The most distinctive feature of this site is a single glutamate, an acidic residue on a helical surface crowded with arginines and lysines. The target is the bacterial small ribosomal subunit protein bS20, which helps assemble the small ribosomal subunit by binding its RNA. The binder is an antibody Fv with a heavy chain (HC) and a light chain (LC).

Target sequence: MANTKSAKKSISIYERNRTRNRHYRTTMRSSVSKFLEVLESTSNPEEARAALHHTQKVIALSVSKGVIKKQTSERKVSRLYKHFNRKFSTAGKQAD

Starting binder sequence: VH: EVQLVESGGGLVQPGGSLRLSCAASGFTFDDVIIHWVRQAPGKGLEWVASILSDLDLIYYADSVKGRFTISADTSKNTAYLQMNSLRAEDTAVYYCARREFFRGMDYWGQGTLVTVSS VL: DIQMTQSPSSLSASVGDRVTITCRASQSIKPRLAWYQQKPGKAPKLLIYSVSTLQSGVPSRFSGSRSGTDFTLTISSLQPEDFATYYCQQYGVSPVTFGQGTKVEIK

Predicted starting complex, target first:
């Protein structure tokens, strides 16, 4: 039977991990939402691509912290590019 | 052919619960936003909730936050609106509608009536 | 939230008249404005999106325009089938919001 000190430590670790994971999930959601807002409002593909790259970095950080699995992140990134390409792939509008 | 069909409306007492369904055909929930929009008798259109299921984005009107939950089951091509703690002011015809990015709500269901009354 | 204020709340017009409905946004919504037509007992029907782009199948007598935060739906020559209530809806700033509606009655 685990002692009270060991049980209290386990509860504290669970609460810290839950808070940390919620932080990364919230940050990912906010970044995805911001990317879609930029995508809907801009005619400049480079502005949208910058927002997309930022969102990819945020997703990648969540993978490295163990918050989401690599397979999940690959699906999210693929879906983000699908949205980007629907707007810009036929327009050919590159600032470069 | 694109269709949306709402179901699950009915009469319910205040404080009760009801689940609405929006069955889609002719398209999948990829790349579209599903909206619930309601219309109280003799009143205008009021947005209620939205879901973009492929990216897990969900939004609610302030009047329903904490009481209503929007969800989607992509395997059944169906969206849901779980309505809890219903109030008289929730009485309305509830429509589901789809919207593609950069465009308006181009397809709507026929609506399902929710009546909240003692 | 963005408040959309429509005017007038109702109007009466004859077949062939030019009809104008205005919708004012409480702040900038970019060119993300749609117009809907609703007939009694029916779901709304999309007429115009992105301020001025006609939805497929919508007659060319419908047009939309913008001046700042004021948006206008124009029916150049009113037809008997245009008797309906019209709503504007912004989708430029979350959450989406609708105007109160304008009822168009045929004399």
């Amino acid at each position: 039977m685990a002692n009270t000190k060991s049980a209290k430590k386990s509860i504290s670790i669970y609460e810290r991990n839950r808070t940390r994971n919620r932080h990364y999930r919230t940050t990912m959601r906010s970044s995805v939402s911001k990317f879609l807002e930029v995508l809907e409002s801009t005619s400049n593909p480079e502005e949208a691509r910058a927002a997309l790259h930022h969102t990819q970095k945020v997703i990648a950080l969540s993978v490295s912290k163990g918050v989401i699995k690599k397979q999940t992140s690959e699906r999210k990134v693929s879906r983000l590019y699908k949205h980007f390409n629907r707007k810009f792939s036929t327009a050919g509008k590159q600032a470069d | 052919e694109v269709q949306l069909v709402e179901s699950g409306g009915g009469l319910v007492q205040p404080g009760g619960s009801l689940r609405l369904s929006c069955a889609a055909s002719g398209f999948t929930f990829d790349d579209v936003i599903i909206h619930w929009v309601r219309q109280a008798p003799g009143k205008g259109l009021e947005w209620v909730a939205s879901i973009l299921s492929d990216l897990d984005l969900i939004y609610y009107a302030d009047s329903v936050k904490g009481r209503f939950t929007i969800s989607a089951d992509t395997s059944k091509n169906t969206a849901y609106l779980q309505m809890n703690s219903l109030r008289a002011e929730d009485t309305a015809v509830y429509y589901c509608a789809r919207r593609e990015f950069f465009r308006g709500m181009d397809y709507w269901g026929q609506g399902t009536l929710v009546t909240v009354s003692s | 939230d963005i408040q959309m204020t429509q005017s007038p709340s109702s109007l009466s017009a004859s077949v062939g008249d030019r009809v104008t409905i205005t919708c004012r946004a409480s702040q900038s919504i970019k060119p993300r404005l749609a117009w809907y037509q609703q007939k009694p007992g029916k779901a709304p029907k999309l007429l115009i999106y992105s301020v001025s782009t006609l939805q497929s199948g919508v007659p060319s007598r419908f047009s939309g325009s913008r001046s700042g935060t004021d948006f206008t739906l124009t029916i150049s020559s009113l037809q008997p089938e245009d008797f309906a209530t019209y709503y504007c809806q912004q989708y430029g700033v979350s959450p989406v919001t609708f105007g109160q509606g304008t009822k168009v009655e045929i004399k």

Binder residues are numbered straight along each chain, not by an antibody scheme. All structures and binding outcomes here are computed, not measured, so treat them as predictions rather than experimental findings.

The glutamate is target E40. In the starting design, HC R99 forms a salt bridge with it, HC F101 and F102 pack against it, and LC R32 hydrogen-bonds to its backbone. Nearby, HC L55 sits among target V32, L36, R79, L80 and H83, while HC D30, D31, D54 and D56 face basic residues.

### Mutant 1: HC L55->K + HC D56->P + HC L57->W + HC Y59->L

All four mutations fall in CDR-H2. L55 fills the greasy patch around target V32, L36 and L80, D56 forms a salt bridge with K76, L57 packs on V32 and S33, and Y59 hydrogen-bonds to S33. Is binding to the target preserved in this variant?

Result: No, it is predicted to be greatly reduced. The model finds no binding arrangement it trusts, so the new contacts are unknown. One likely contributor is the lysine, which brings positive charge to a patch that is both greasy and basic, but the four mutations cannot be separated. The starting design remains the best design so far.

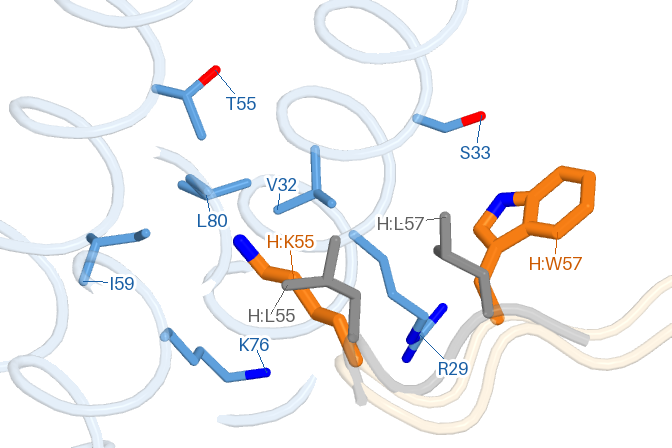
HC L55->K and L57->W near target R29, V32, S33, K76 and L80, laid onto the earlier design's pose, with old side chains gray, new ones orange and target residues blue. Each close-up shows one of several predicted models, with close polar atoms joined by dashes; the description keeps to bonds found in a majority of the models.

### Mutant 2: HC D54->A + HC L57->H

D54 makes a backbone hydrogen bond to target R79, packs on it, and hydrogen-bonds to H83. L57 packs on V32 and S33. Should this pair be considered a gain-of-binding variant?

Result: No, it is predicted to lose binding, by a wide margin. Again there is no reliable pose. Alanine cannot supply the acidic group that D54 offers this basic surface, which may be part of the cause; the share due to L57->H is unknown. The best design so far is unchanged.

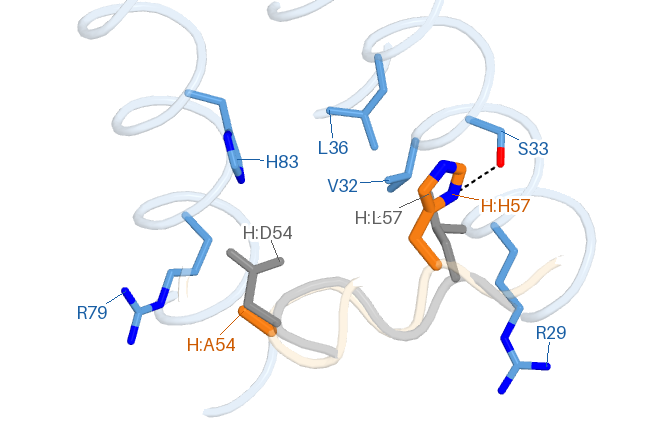
HC D54->A and L57->H, with target R29, V32, S33, L36, R79 and H83.

### Mutant 3: HC D31->G + HC D54->N + HC L55->I + HC F102->L

D31 forms salt bridges with target K82 and R86. D54 engages R79 and H83, L55 packs into the V32/L36/L80 patch, and F102 packs on L39, E40 and K87 while its backbone hydrogen-bonds to E40. We are deciding which designs to keep: should this mutant bind worse than the best design so far?

Result: Yes, much worse, according to the prediction. No dependable interface emerges. Two of the mutations remove negative charge facing a basic surface, a plausible handicap, though no single mutation can be blamed. The mutant is dropped.

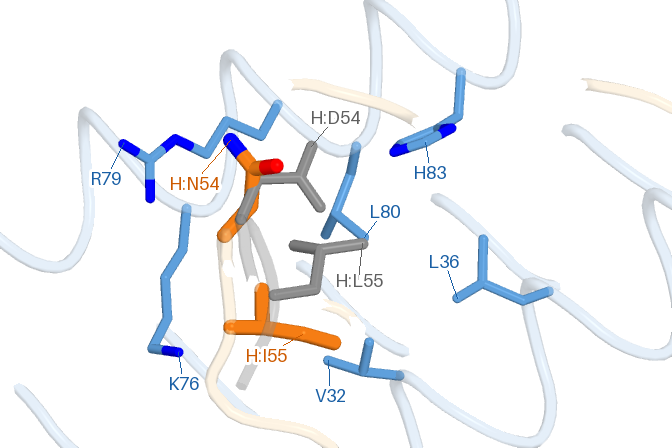
HC D54->N and L55->I near target V32, L36, K76, R79, L80 and H83, laid onto the earlier design's pose.

### Mutant 4: HC L55->D

This mutation stands alone. L55 packs on target V32, L36, R79, L80 and H83. Evaluate its effect on the affinity of the binder for the target.

Result: Predicted affinity decreases sharply, and the model cannot place the mutant with confidence. Aspartate could in principle attract R79, but it is small and charged where V32, L36 and L80 offer only greasy surface. That mismatch is the likely reason. Leucine stays.

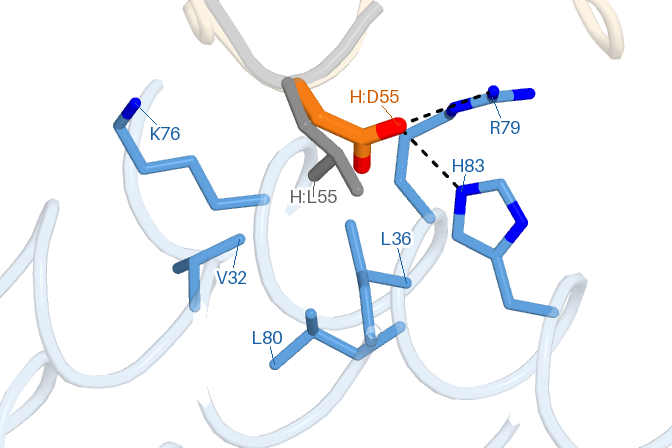
HC L55->D, with target V32, L36, K76, R79, L80 and H83.

### Mutant 5: HC Y59->N

Y59, at the edge of CDR-H2, hydrogen-bonds to target S33. Rate this mutation as a modification to the binder's binding.

Result: Neutral, most likely. N59 makes no lasting contact with the target, and HC L57 loses its packing on V32, yet the prediction barely moves. The hydrogen bond to S33 therefore seems to contribute little in this design. The mutation is not carried forward.

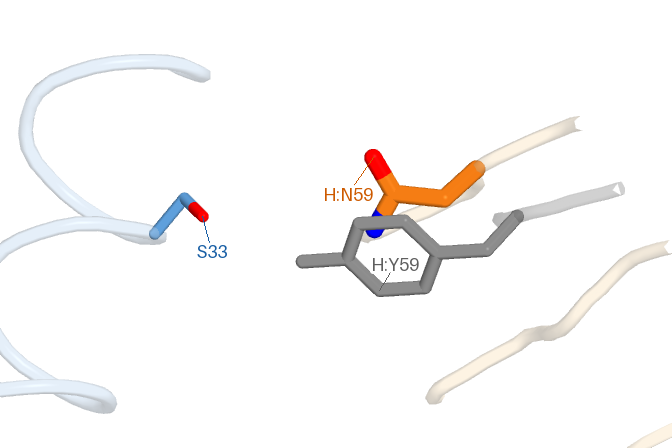
HC Y59->N beside target S33.

### Mutant 6: HC D54->E + HC F101->L

D54 contacts target R79 and H83. F101, in CDR-H3, packs on L36, E40 and H83. Is binding preserved when both change?

Result: Preserved and improved, by prediction. E54 keeps the contacts of D54 and adds a salt bridge with K82, while L101 still packs on E40 and H83 but gives up L36. The longer acidic side chain may explain the gain, though the pair was not split. Both mutations are carried forward in the new best design so far.

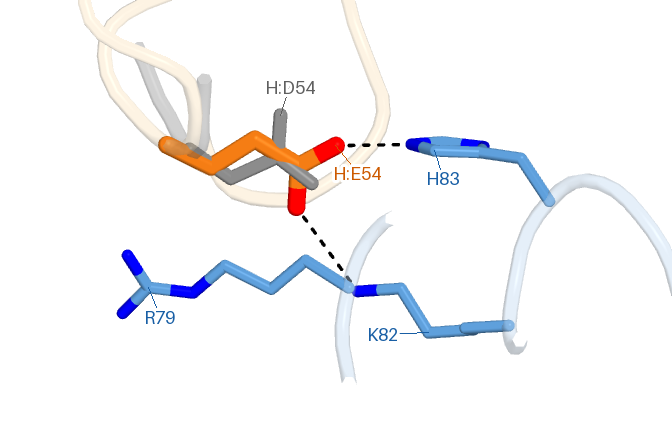
HC D54->E, with target R79, K82 and H83.

### Mutant 7: HC L55->F

In the best design so far, L55 packs on target V32, L36 and L80. Should L55->F be considered a gain-of-binding variant?

Result: No, predicted binding is neutral. F55 keeps those three contacts and adds R79 and H83, and HC D30 now packs on R79, but E54 loses its salt bridge with K82. The gains and the loss may offset each other. L55 is retained.

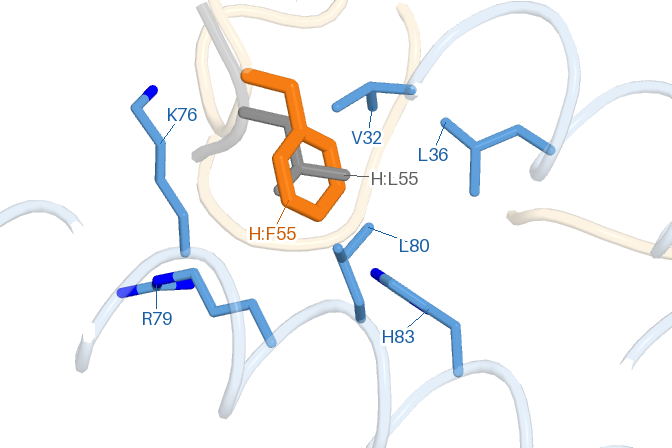
HC L55->F, with target V32, L36, K76, R79, L80 and H83.

### Mutant 8: HC L101->G

L101 packs on target E40 and H83. We again have to choose which designs to keep: should L101->G bind worse than the best design so far?

Result: Yes, far worse in the prediction, with no trustworthy pose. Glycine has no side chain to pack against E40 and H83, and it may also loosen the CDR-H3 loop. L101 stays.

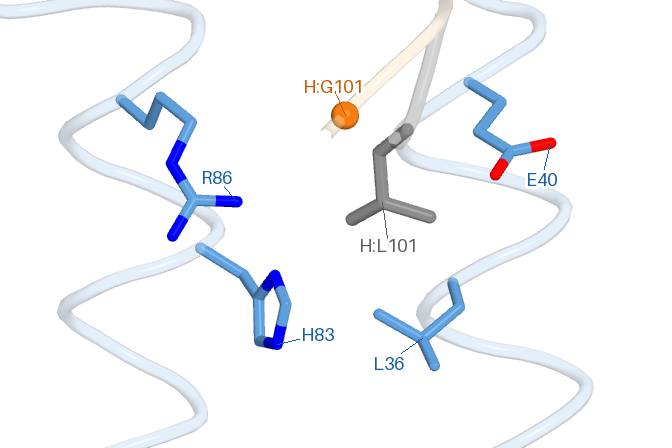
HC L101->G, with target L36, E40, H83 and R86.

### Mutant 9: LC R32->Q

The side chain of LC R32 hydrogen-bonds to the backbone of target E40 and packs on that residue, but its positive charge lies close to K87, also positive. Evaluate the effect of R32->Q on affinity.

Result: Predicted affinity increases. Q32 keeps the hydrogen bond and the packing, adds contact with S41, and LC S94 gains a hydrogen bond to E37. Removing the repulsion from K87 is the likely reason. Q32 joins the best design so far.

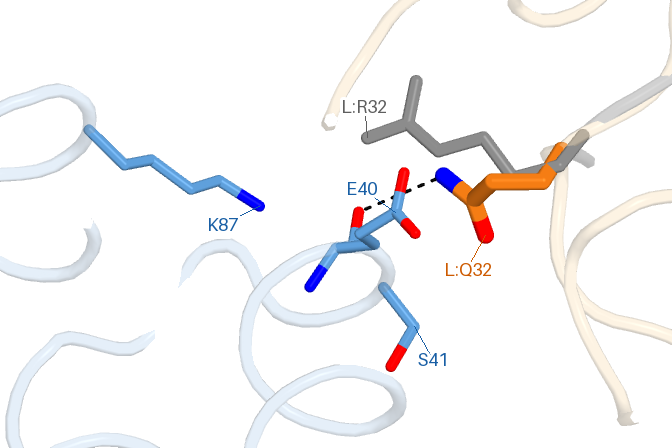
LC R32->Q, with target E40, S41 and K87.

### Mutant 10: LC V93->R

V93, in CDR-L3, only grazes target E37. Rate V93->R as a modification to the binder's binding.

Result: Neutral, most likely. R93 also just grazes E37, with no salt bridge modelled despite the opposite charges. HC L55 picks up packing on K76, without visible benefit. V93 is kept for now.

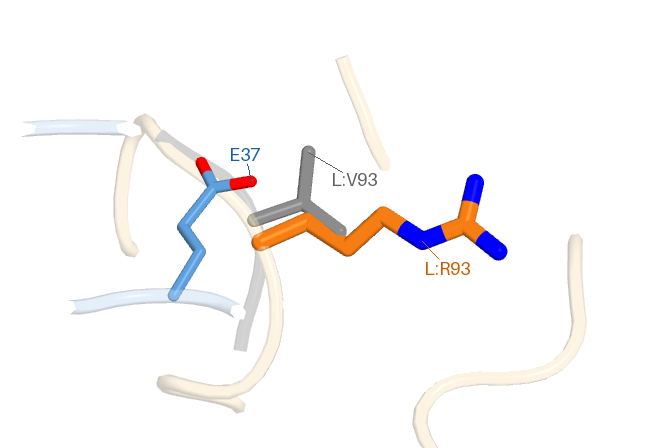
LC V93->R beside target E37.

### Mutant 11: HC D56->G + HC Y59->R + HC L101->F + LC K30->N

D56 makes a backbone hydrogen bond to target R29 and a salt bridge with K76. Y59 hydrogen-bonds to S33, L101 packs on E40 and H83, and LC K30 packs on S41. Is binding preserved with all four mutations?

Result: No, it is predicted to be greatly reduced. R59 and N30 keep the old contacts, and F101 even adds L36, but G56 touches nothing steadily. Losing the D56 salt bridge is the clearest visible cost, though the mutations were not tested apart. None is adopted.

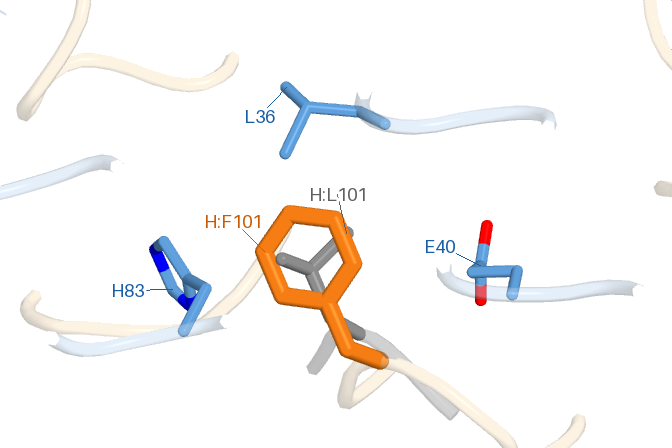
HC L101->F, with target L36, E40 and H83.

### Mutant 12: HC E54->A + HC R99->Y

E54 bonds with target R79 and H83 and forms a salt bridge with K82. R99 forms a salt bridge with E40. Should this mutant be considered a gain-of-binding variant?

Result: No, it is predicted to lose binding heavily. A54 only packs on R79, and Y99 trades the salt bridge for a hydrogen bond and packing on E40. HC D30 and D31 form new salt bridges with R79, apparently too little to compensate for two lost charged side chains. E54 and R99 remain.

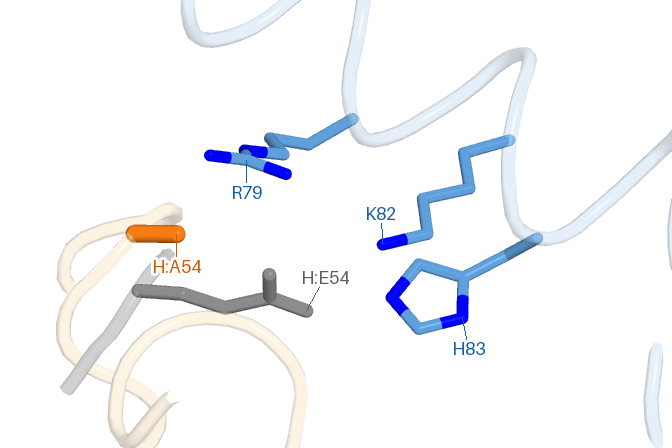
HC E54->A, with target R79, K82 and H83.

### Mutant 13: HC F102->Y + LC G92->T

F102 packs on target L39, E40, R86 and K87, and its backbone hydrogen-bonds to E40. LC G92 merely brushes E37. In choosing designs to keep, should we expect this mutant to bind worse than the best design so far?

Result: Yes, worse, by prediction. Y102 keeps most contacts but loses R86, T92 gains nothing, and LC S94 loses its hydrogen bonds to E37. Those losses may explain the decline, but not which mutation caused it. Both are rejected.

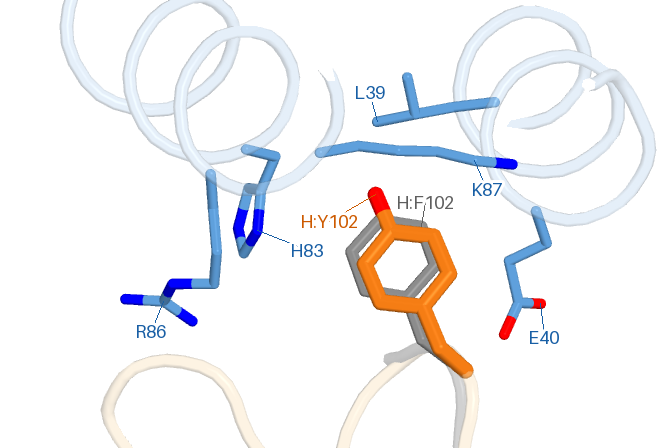
HC F102->Y, with target L39, E40, H83, R86 and K87.

### Mutant 14: HC L57->Q + HC R99->N

L57 now packs on target R29 and V32, and R99 holds its salt bridge with E40. Evaluate the effect of this pair on affinity.

Result: Predicted affinity decreases greatly, and no credible pose is found. Asparagine carries no charge to pair with E40, a likely part of the problem; the effect of L57->Q cannot be isolated. The best design so far stands.

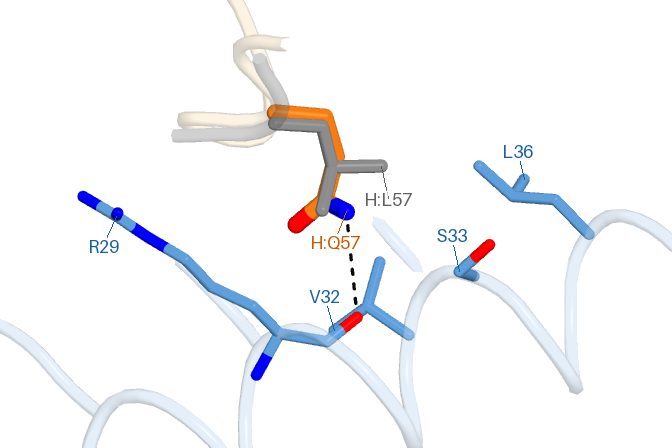
HC L57->Q, with target R29, V32, S33 and L36.

### Mutant 15: HC L52->I + HC L57->S

L52 lies at the margin, just reaching target L36. L57 packs on R29 and V32. Rate this pair as a modification to the binder's binding.

Result: Harmful, most likely, and severely so. I52 behaves like L52, but S57 scarcely reaches V32. The salt bridges from E54 to K82 and from D56 to K76 also vanish, while E54 forms one with R79. Serine's small, polar side chain is a plausible cause, not a proven one. Neither mutation is kept.

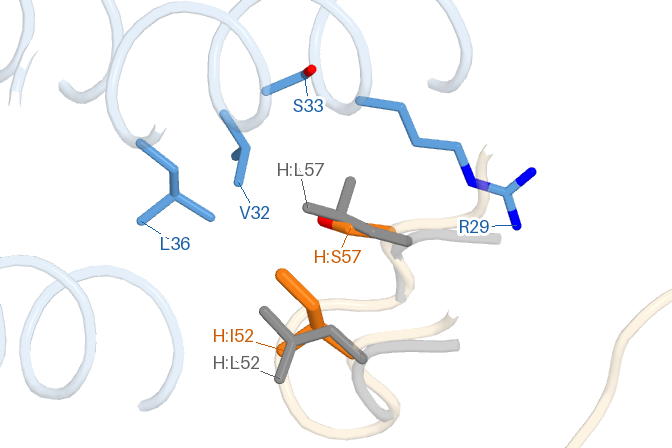
HC L52->I and L57->S, with target R29, V32, S33 and L36.

### Mutant 16: HC D30->F + HC L55->F + HC I58->T + LC V93->R

D30 and I58 have no steady target contact here. L55 packs on target V32, L36, R79 and L80, and LC V93 grazes E37. Is binding preserved in this variant?

Result: Preserved and improved, by prediction. F30 packs on R79 and F55 adds H83, while T58 and R93 bring no new contact. E54 gains packing on H83 but loses its K82 salt bridge and its backbone bond to R79, and D31 also loses K82. Added aromatic packing may outweigh these losses. L55->F and V93->R were each neutral alone in earlier backgrounds, so the source of the gain is unresolved. All four enter the new best design so far.

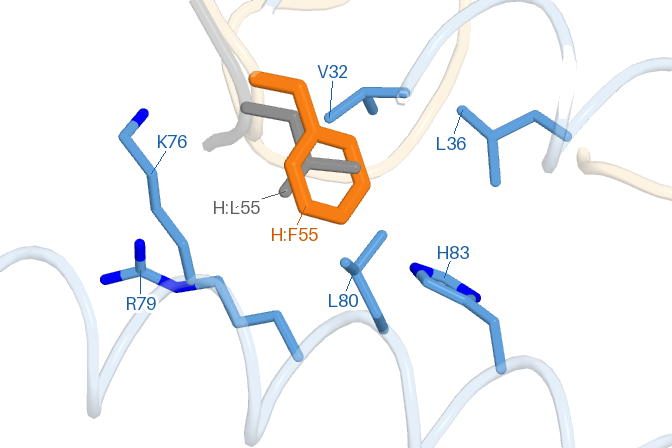
HC L55->F, with target V32, L36, K76, R79, L80 and H83.

### Mutant 17: HC R99->K + HC F102->Y

R99 forms a salt bridge with target E40, and F102 packs on L39, E40, R86 and K87. Should this be considered a gain-of-binding variant?

Result: No, it is predicted to lose binding. K99 preserves the salt bridge, but Y102 loses R86, L101 loses H83, and LC Q32 loses its hydrogen bond to E40's backbone. LC Y91 gains packing on E40. The net loss of contacts fits the decline, without showing which mutation drives it. R99 and F102 stay.

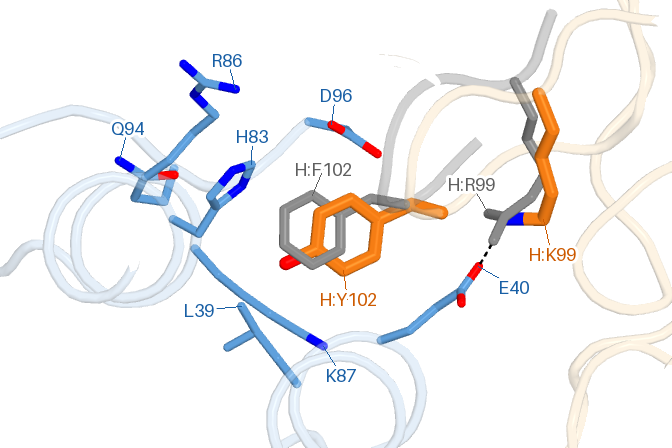
HC R99->K and F102->Y, with target L39, E40, H83, R86, K87, Q94 and D96.

### Mutant 18: HC F30->Y + HC L57->G + HC Y59->L + HC R99->N

F30 packs on target R79, L57 on R29 and S33, and Y59 packs on and hydrogen-bonds to S33. R99 pairs with E40. For deciding what to keep, should this mutant bind worse than the best design so far?

Result: Yes, much worse in the prediction, with no pose to rely on. The mutant removes both L57's side chain and R99's charge, either of which could matter, but the four effects are inseparable.

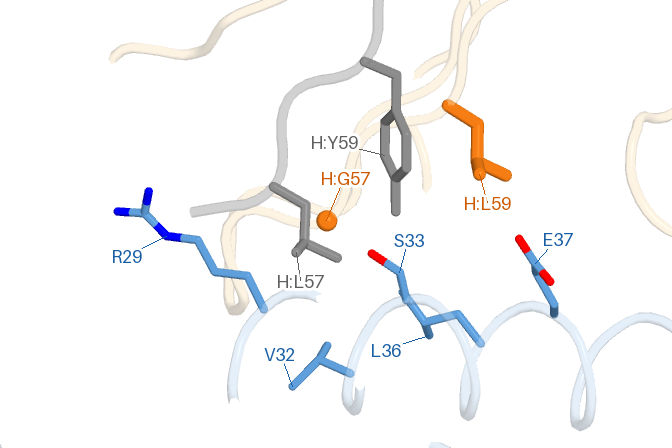
HC L57->G and Y59->L, with target R29, V32, S33, L36 and E37.

### The final design

The overall best is the design from mutant 16, predicted to bind far better than the start. It carries HC D30->F, D54->E, L55->F, I58->T and F101->L, with LC R32->Q and V93->R.

Final binder sequence: VH: EVQLVESGGGLVQPGGSLRLSCAASGFTFFDVIIHWVRQAPGKGLEWVASILSEFDLTYYADSVKGRFTISADTSKNTAYLQMNSLRAEDTAVYYCARRELFRGMDYWGQGTLVTVSS VL: DIQMTQSPSSLSASVGDRVTITCRASQSIKPQLAWYQQKPGKAPKLLIYSVSTLQSGVPSRFSGSRSGTDFTLTISSLQPEDFATYYCQQYGRSPVTFGQGTKVEIK

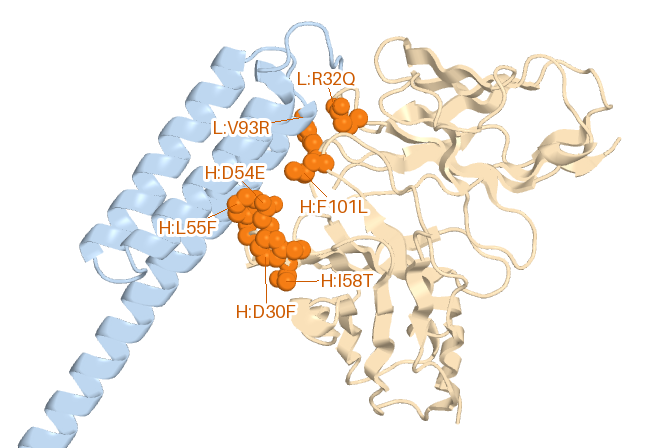
The whole final complex, with the target pale blue, the binder pale orange, and side chains that differ from the start shown as orange spheres.

### What this target wants from a binder

The predictions favor a large greasy side chain at HC 55, facing target V32, L36 and L80. Leucine and phenylalanine both serve, while aspartate alone is severely damaging. HC 57 also appears to want leucine: every mutant replacing it fares far worse, though always with other mutations present.

Around the basic residues R79, K82 and H83, an acidic side chain at HC 54 looks best, with glutamate part of an improved pair. The K82 salt bridge is not essential, since the final design lacks it. Keeping D56 opposite K76 seems prudent, though its replacements were never tested alone.

Around E40, the predictions favor arginine at HC 99, leucine at HC 101 and phenylalanine at HC 102. Only the need for a side chain at 101 is shown by a single mutation, to glycine. At LC 32, neutral glutamine is better than arginine, because it still bonds to E40's backbone without crowding K87 with like charge.

HC 59 is more forgiving, since asparagine alone is neutral there. Above all, avoid charge in the greasy patch, positive charge beside K87, and the loss of packing at HC 101.